Side-chain replacements in a nanobody against CutA1

The target is the CutA1 divalent ion tolerance protein from Pterygota.

Target sequence: MGDKIPTPYESGSNSVVFVTTPTKDAARKLARCITEHKLAACVNIIPQIESIYVWEGKVNEDSEYLMMIKTRTERIDELSKYVSENHPYSVAEVISLPIENGNLPYLNWIRETVPEKPVPK

Starting nanobody, numbered sequentially along the chain: EVQLVESGGGLVEAGGSLRLSCVASGLTTNNYPMAWFRQVPGQEREFVSHIVWNNGLTYYADSVKGRFTISRDNAKNAMYLQMNELKPDDTAVYYCAASLHPKYTYGDEERIDFWGQGTQVTVSS

Modelled complex:
Amino acid sequence: MGDKIPTPYESGSNSVVFVTTPTKDAARKLARCITEHKLAACVNIIPQIESIYVWEGKVNEDSEYLMMIKTRTERIDELSKYVSENHPYSVAEVISLPIENGNLPYLNWIRETVPEKPVPK
Amino acid sequence: EVQLVESGGGLVEAGGSLRLSCVASGLTTNNYPMAWFRQVPGQEREFVSHIVWNNGLTYYADSVKGRFTISRDNAKNAMYLQMNELKPDDTAVYYCAASLHPKYTYGDEERIDFWGQGTQVTVSS
Repeated sequence: MGDKIPTPYESGSNSVVFVTTPTKDAARKLARCITEHKLAACVNIIPQIESIYVWEGKVNEDSEYLMMIKTRTERIDELSKYVSENHPYSVAEVISLPIENGNLPYLNWIRETVPEKPVPK
Repeated sequence: EVQLVESGGGLVEAGGSLRLSCVASGLTTNNYPMAWFRQVPGQEREFVSHIVWNNGLTYYADSVKGRFTISRDNAKNAMYLQMNELKPDDTAVYYCAASLHPKYTYGDEERIDFWGQGTQVTVSS
């Protein structure tokens, strides 16, 4: 085994992705699947969120779950496709923010856990 | 105007099979979630099955899981419910339903925008 030299973090190379689900089971299933497919390093599931919005002129209020997903920015398109294809809503929410900075061991762990985008042949 | 028309109901012996159809008209996109509900007179309407139109993901009530299969045919704008191993407890009026709500999920009857007229399924013992 060779020596490991920490790679400096490139701002924005990892991202936090947010996905809402109607139930805990939907959040857990998606979280397990995207981590098993190595599309995400970690998913935090935040229970008991309230979502307030207008649809067709009416205020809607839902109790939902928020998935906070950490992954490589370059894999977000694949992640978004996977989530949309496996989500109980007809229009899934998948939005992201780039990670500007953080503690290097955690940021490197994300990079080590989520493979780079495959190179086309 | 949106219309949902069910067909395929009837009388069948226990253990038999039926295939219900629902043809939608007035829906110009394939992005509407669709579902089957059923109702025994004097009882509340019960969720049976749901298909997420855009990705084809399916959901079933526990009482029908493994016996019923929901499917769709986008070219015909139709939804189907294949009912196998029918039991007398499956006797009910079956309704096709559709929702315009982007966050509709199975069992959410309050967000159903369109209902069919229903088709009777009777399972004799």

All structures and effects on binding described here are computed predictions, not measurements.

Step 1. Problem: The claim is that the Met34Leu variant binds better than the starting nanobody, our first template. Agree or disagree? Solution: Agree, it is predicted to bind better, and it becomes the template. Neither methionine nor leucine at this CDR1 position keeps a steady contact with the target, so the contacts do not explain the gain. An indirect effect on how the loop sits is possible.

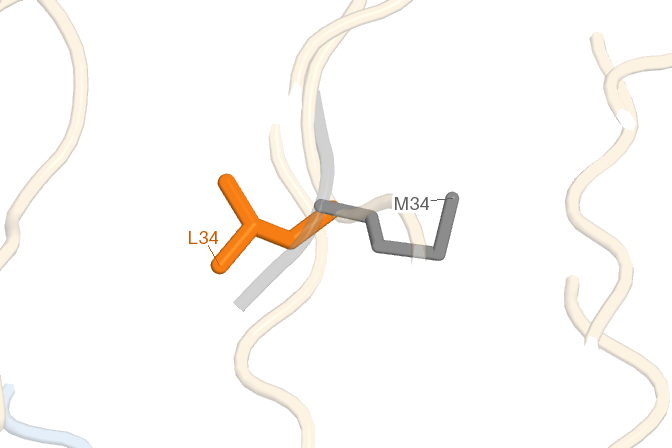
Met34Leu is shown with the old side chain gray and the new one orange; target residues, blue in close-ups, are too distant to appear. Only one of the repeated predictions is pictured each time, with dashes for its possible hydrogen bonds; a bond that most other predictions lack is treated as absent in the text.

Step 2. Problem: Estimate whether Arg111Met in CDR3 improves, impairs or maintains binding. Solution: It likely impairs binding severely, and the template stays. Arg111 forms a salt bridge with target Asp62 and hydrogen bonds with target Tyr53 and Asn60. With methionine, the binder cannot be placed reliably. Methionine is long but has neither the charge nor the hydrogen-bond donors of arginine, which suggests that these polar links anchor the loop.

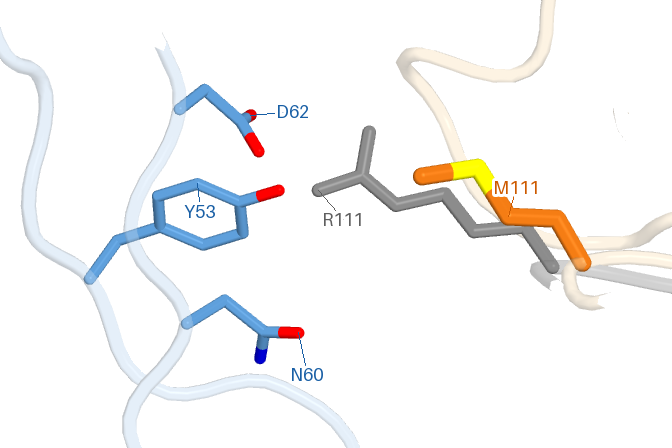
Arg111Met is shown with target Tyr53, Asn60 and Asp62.

Step 3. Problem: Imagine a binder that differs from the template only by His101Val in CDR3. How would its affinity compare? Solution: Its predicted affinity is much lower, so histidine stays. His101 lies against target Tyr53 and Trp55 and hydrogen-bonds to target Tyr53 and Asn60. The valine variant has no dependable binding arrangement. A short, branched hydrocarbon probably cannot stand in for a ring that offers both a flat face and polar nitrogens.

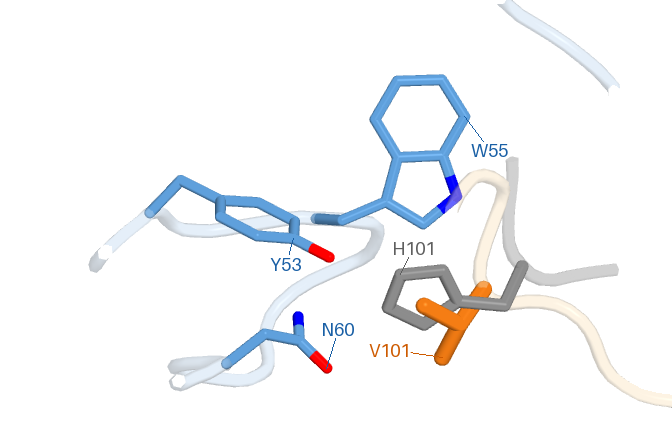
His101Val is shown with target Tyr53, Trp55 and Asn60.

Step 4. Problem: Could you check whether Leu57Ile in CDR2 gives the target a stronger partner than the template? Solution: No, the prediction is a weaker one, and leucine stays. Both isomers rest against target Asn86, but hydrogen bonds disappear elsewhere: binder Asn54 and Asn55 lose theirs to the backbone of target Ser90 and Ser84, respectively, and binder His101 loses its bond to target Tyr53. Branching closer to the main chain may nudge the binder out of alignment.

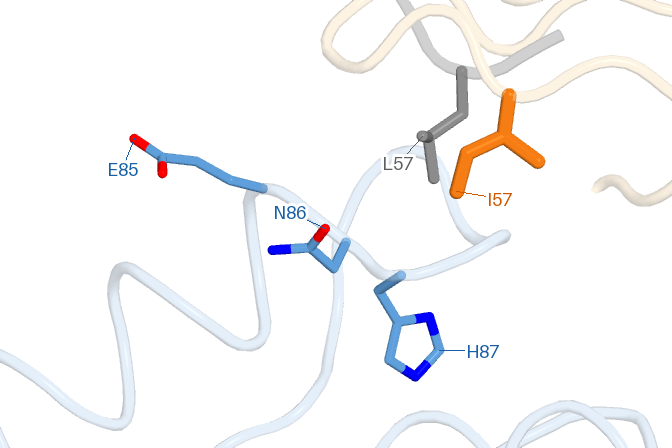
Leu57Ile is shown with target Glu85, Asn86 and His87.

Step 5. Problem: What would you expect Pro33Ala in CDR1 to do to binding strength, if anything? Solution: It is predicted to strengthen binding greatly, and it joins Met34Leu in the template. Pro33 has no stable target contact in the preceding template, and alanine only grazes target Ser90. Around it, however, binder Asn31 now meets target Val91, the backbone of binder Tyr32 hydrogen-bonds to target Ser90, and binder Thr105 meets target Pro22. Binder His101 gives up its hydrogen bond to target Tyr53. Removing proline's rigid ring plausibly lets CDR1 settle against the target.

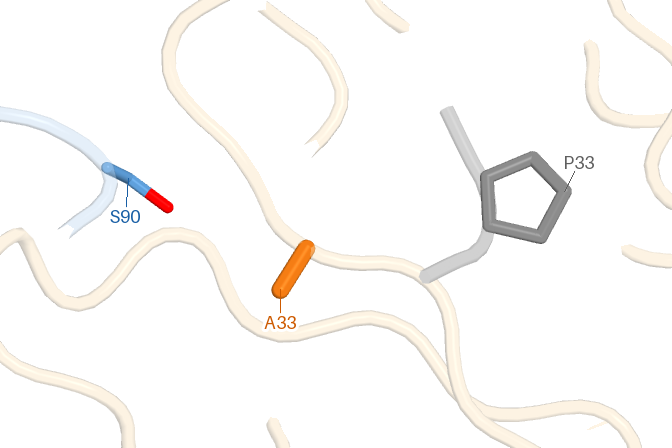
Pro33Ala is shown with target Ser90, the old binder overlaid on the new pose.

Step 6. Problem: Before I put Asn55Leu on the order sheet, does it hurt binding? Solution: Yes, predicted binding suffers badly, so the template is unchanged. Asn55 in CDR2 hydrogen-bonds to the backbone of target Ser84 and His87 and leans on target Glu85. The leucine variant yields no trustworthy placement. Leucine is similar in size but cannot make these bonds, so the amide appears to be what matters beside this exposed backbone.

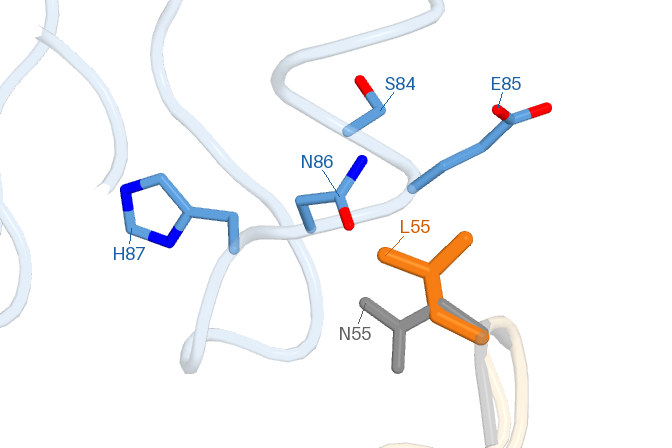
Asn55Leu is overlaid on the earlier design's pose, with target Ser84, Glu85, Asn86 and His87.

Step 7. Problem: The claim is that the Lys103Phe variant binds better than the template. Agree or disagree? Solution: Disagree; it is predicted to bind worse and is set aside. Lys103 in CDR3 runs along target Tyr53, Tyr89 and Glu64, forming a salt bridge with the last. Phenylalanine keeps the tyrosine contacts but loses the glutamate. Although binder His101 regains its hydrogen bond to target Tyr53, the charge pair seems to be worth more.

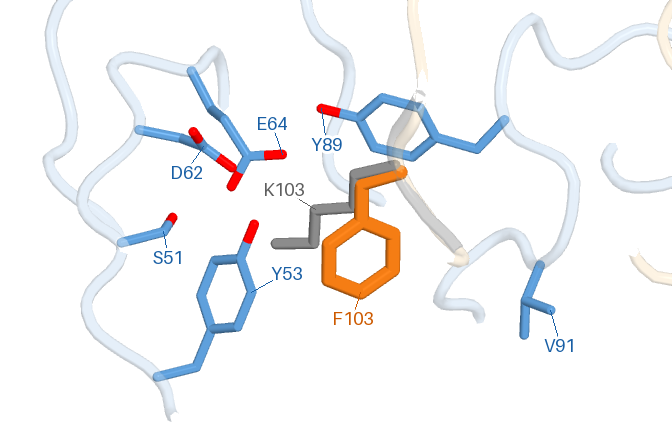
Lys103Phe is shown with target residues including Tyr53, Glu64 and Tyr89.

Step 8. Problem: Estimate whether Tyr32Ser in CDR1 improves, impairs or maintains binding. Solution: It likely maintains binding, and the template keeps tyrosine. Both residues hydrogen-bond to target Ser90 through their own backbone. That bond does not use the side chain, which probably explains why the aromatic ring is dispensable.

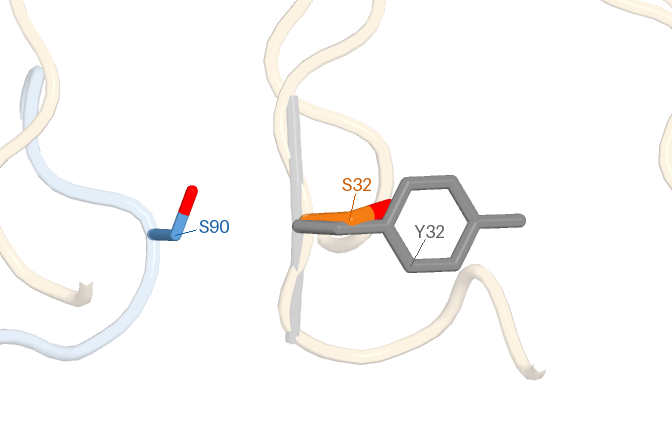
Tyr32Ser is shown with target Ser90.

Step 9. Problem: Imagine the template with only Leu100Met changed, in CDR3. How would its affinity compare? Solution: Predicted affinity is roughly unchanged, so leucine stays. Either side chain merely brushes target Trp55. Exchanging similar hydrophobic residues at so marginal a contact apparently offers little to gain or lose.

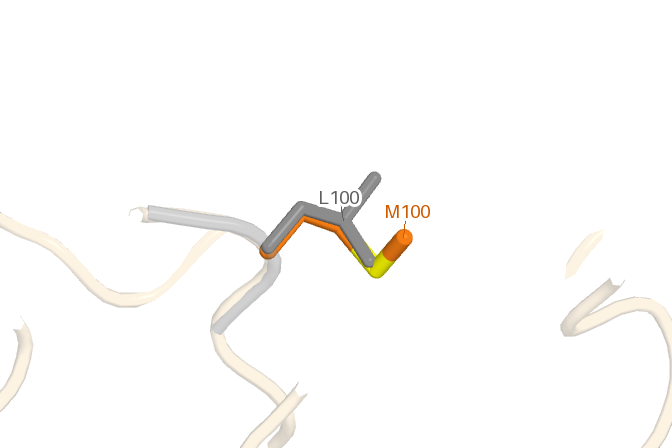
Leu100Met is shown with no target residue near enough to draw.

Step 10. Problem: If you have time, could you check whether Asn54Gly in CDR2 makes a stronger partner? Solution: No, it is modelled as an equivalent one and is not carried forward. Asn54 hydrogen-bonds to the backbone of target Ser90, whereas glycine has no lasting target contact. The contacts do not show why this loss is tolerated, but not every modelled hydrogen bond is essential.

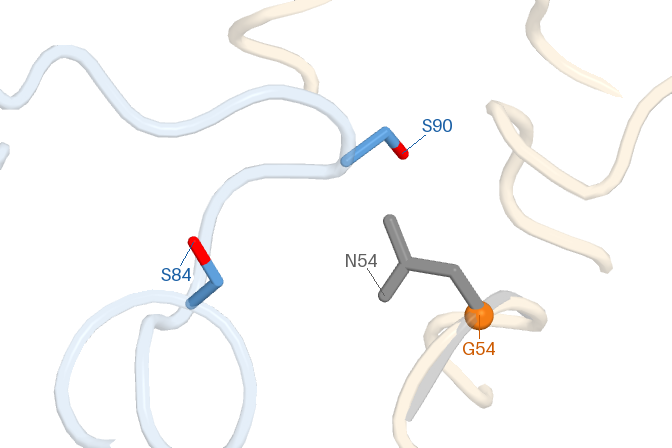
Asn54Gly is shown with target Ser84 and Ser90.

Step 11. Problem: Kindly say what you would expect Thr105Val in CDR3 to do to binding strength. Solution: Probably nothing, according to the prediction, and threonine stays. Both side chains sit against target Pro22 and Tyr89. Valine has nearly the same shape, with a methyl in place of the hydroxyl, suggesting that fit counts for more than polarity here.

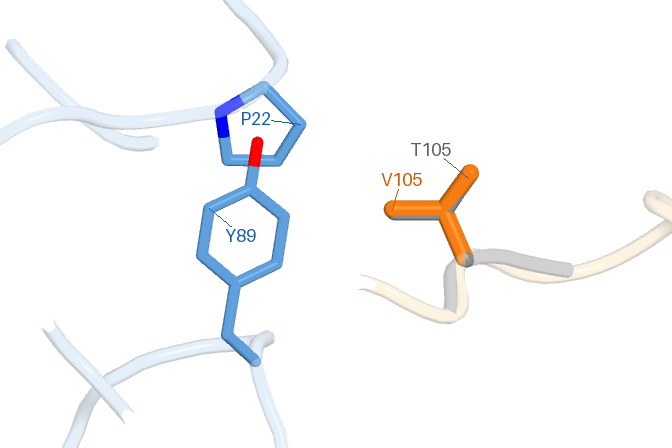
Thr105Val is shown with target Pro22 and Tyr89.

Step 12. Problem: Before I order Pro102Ile, tell me: does it hurt binding? Solution: Yes, computed binding suffers, and proline stays. Pro102 in CDR3 nestles against target Trp55 and Val91, with backbone-to-backbone hydrogen bonding to target Ser90 and Val91. Isoleucine retains only the tryptophan contact, and new contacts from binder Val52 and Asn54 to target Ser90 do not compensate. This proline may hold the main chain in a shape suited to pairing with the target loop.

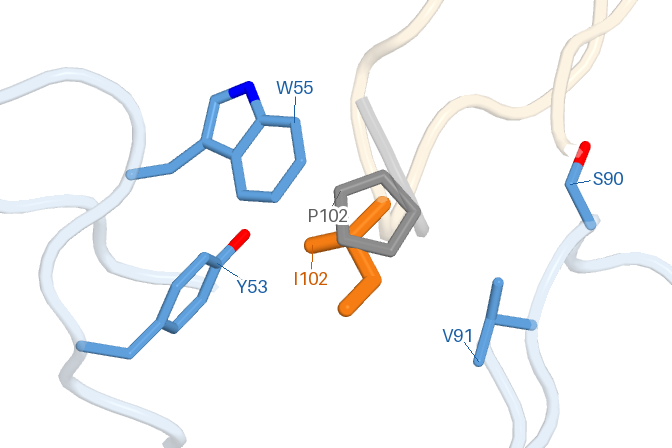
Pro102Ile is shown with target Tyr53, Trp55, Ser90 and Val91.

Step 13. Problem: The claim is that the Asp113Gln variant is a better binder than the template. Agree or disagree? Solution: Disagree; predicted binding is about equal, and aspartate stays. Asp113 in CDR3 lies near target Glu56, another negative charge. Glutamine removes that pairing and touches target Trp55. The lack of benefit suggests that any repulsion is mild and the new contact adds little.

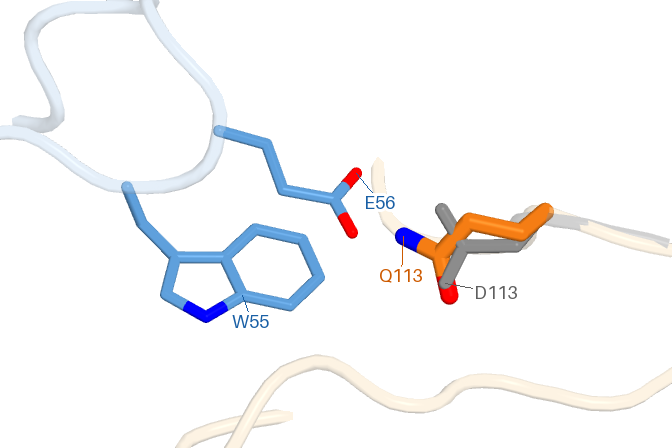
Asp113Gln is shown with target Trp55 and Glu56.

Step 14. Problem: Estimate whether Asp113Pro improves, impairs or maintains binding. Solution: It likely maintains binding, leaving the template as it is. Proline also removes the negative charge near target Glu56, but makes no consistent target contact. This part of CDR3 seems to tolerate both a lost charge and a more constrained backbone.

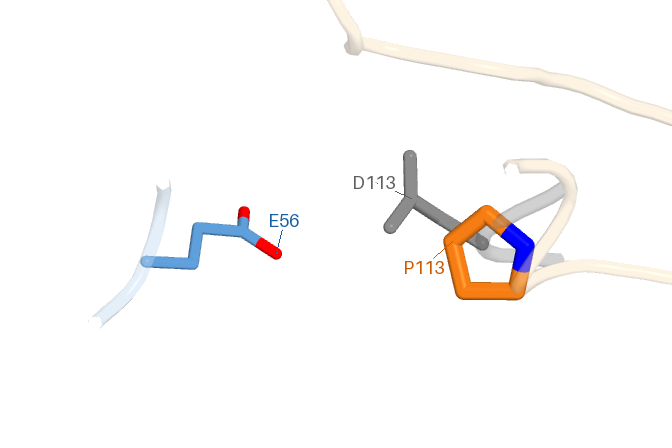
Asp113Pro is shown with target Glu56.

Step 15. Problem: Imagine a binder that differs from the template only by Leu57Lys. How would its affinity compare? Solution: Its computed affinity is far lower, so leucine stays. Lysine trades leucine's contact with target Asn86 for one with Glu85 and hydrogen-bonds to the target backbone at Ser84, His87 and Tyr89. Binder Val52 gains contact with target Ser90, while binder Tyr59 and His101 gain hydrogen bonds to the target's His87 backbone and Tyr53, respectively. However, binder Tyr32 and Asn54 lose their bonds to target Ser90, and binder Asn55 leaves target Glu85. Like isoleucine, lysine seems to disturb the wider fit, and new bonds need not repay that cost.

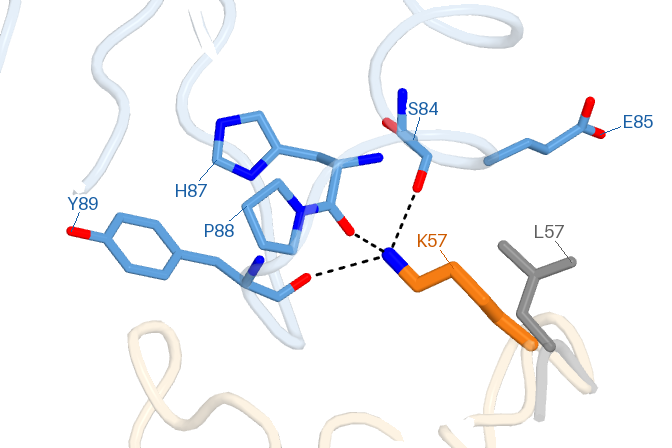
Leu57Lys is shown with target Ser84, Glu85, His87, Pro88 and Tyr89, the old binder overlaid on the new pose.

Step 16. Problem: Could you check whether Thr29Asn in CDR1 gives the target a stronger partner? Solution: No, an equivalent one is predicted, and threonine stays. Neither residue engages the target steadily, so this swap between small polar side chains presumably leaves the interface undisturbed.

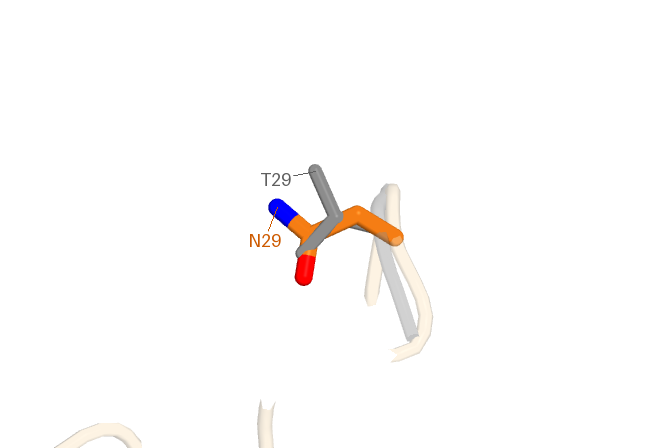
Thr29Asn is shown with no target residue close enough to appear.

Step 17. Problem: What would you expect Ala33Asp to do to binding strength, if anything? Solution: It is expected to weaken binding greatly, so alanine stays. Aspartate, like alanine, only skims target Ser90, but binder Asn31 loses target Val91 and binder Tyr32 loses its backbone bond to target Ser90. Binder Val52 and Trp53 now touch that serine, the tryptophan with a hydrogen bond. Together with the proline result, this suggests that CDR1 sits best with a small, uncharged residue here that leaves the backbone free.

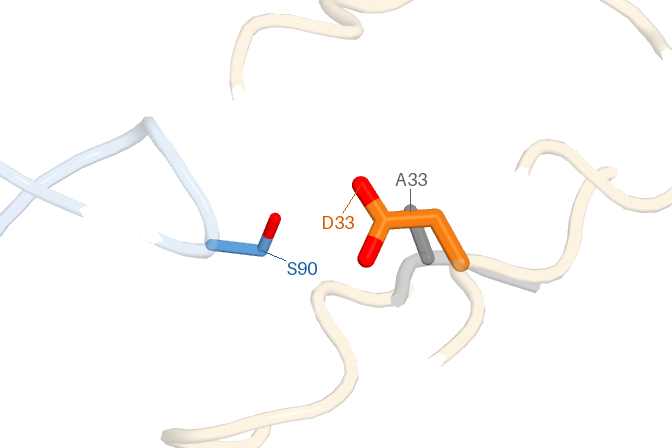
Ala33Asp is shown with target Ser90.

Step 18. Problem: Before Asp113Glu goes on the order sheet, does it hurt binding? Solution: No, it is essentially neutral in the prediction, and the template stands. Glutamate is longer than aspartate but still puts a negative charge near target Glu56. As with glutamine and proline, the result suggests that this position contributes little.

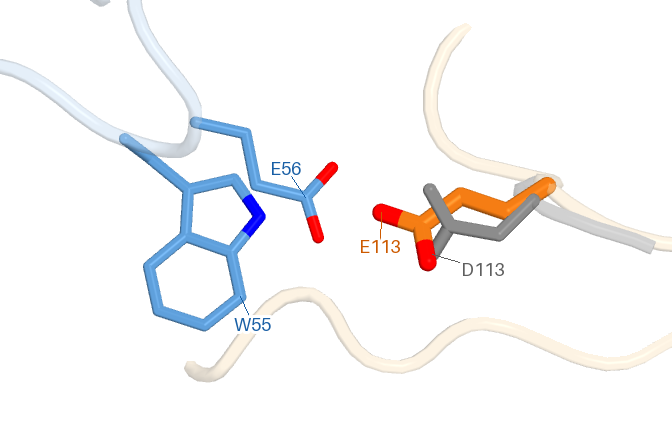
Asp113Glu is shown with target Trp55 and Glu56.

The best design overall is Pro33Ala+Met34Leu. It is predicted to bind far better than the starting nanobody, with moderate confidence in its modelled interface.

Final sequence: EVQLVESGGGLVEAGGSLRLSCVASGLTTNNYALAWFRQVPGQEREFVSHIVWNNGLTYYADSVKGRFTISRDNAKNAMYLQMNELKPDDTAVYYCAASLHPKYTYGDEERIDFWGQGTQVTVSS

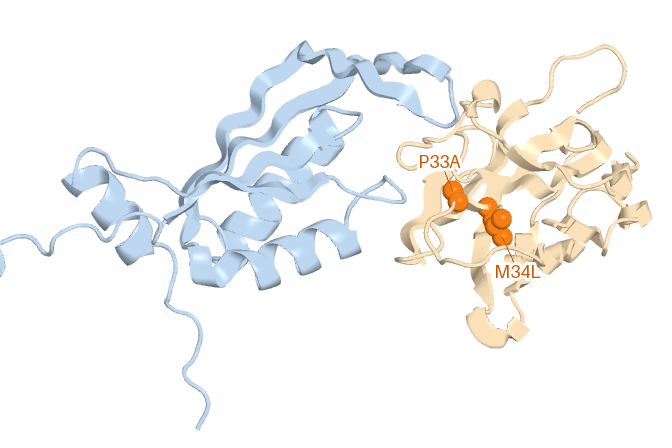
The whole final complex shows the target in pale blue and the binder in pale orange, with the Pro33Ala+Met34Leu side chains as orange spheres.

The predictions favor a binder whose CDR3 matches the target's aromatic and acidic residues. Binder His101 supplies a polar ring against target Tyr53, Trp55 and Asn60, and binder Pro102 supports backbone pairing with target Ser90 and Val91. The positive charges of binder Lys103 and Arg111 meet target Glu64 and Asp62, respectively. In CDR2, the predictions favor the Asn55 amide for bonding to the target backbone, and Leu57 beside target Asn86. In CDR1, they favor small Ala33 and hydrophobic Leu34, both of which seem to help indirectly.

The changes to avoid, on these predictions, are hydrophobic substitutes for the binder's polar anchors at 55, 101, 103 and 111, isoleucine at 102, isoleucine or lysine at 57, and proline or aspartate at 33. Binder positions 29, 32, 54, 100, 105 and 113 accept the single replacements tried, with no clear gain or loss in predicted binding.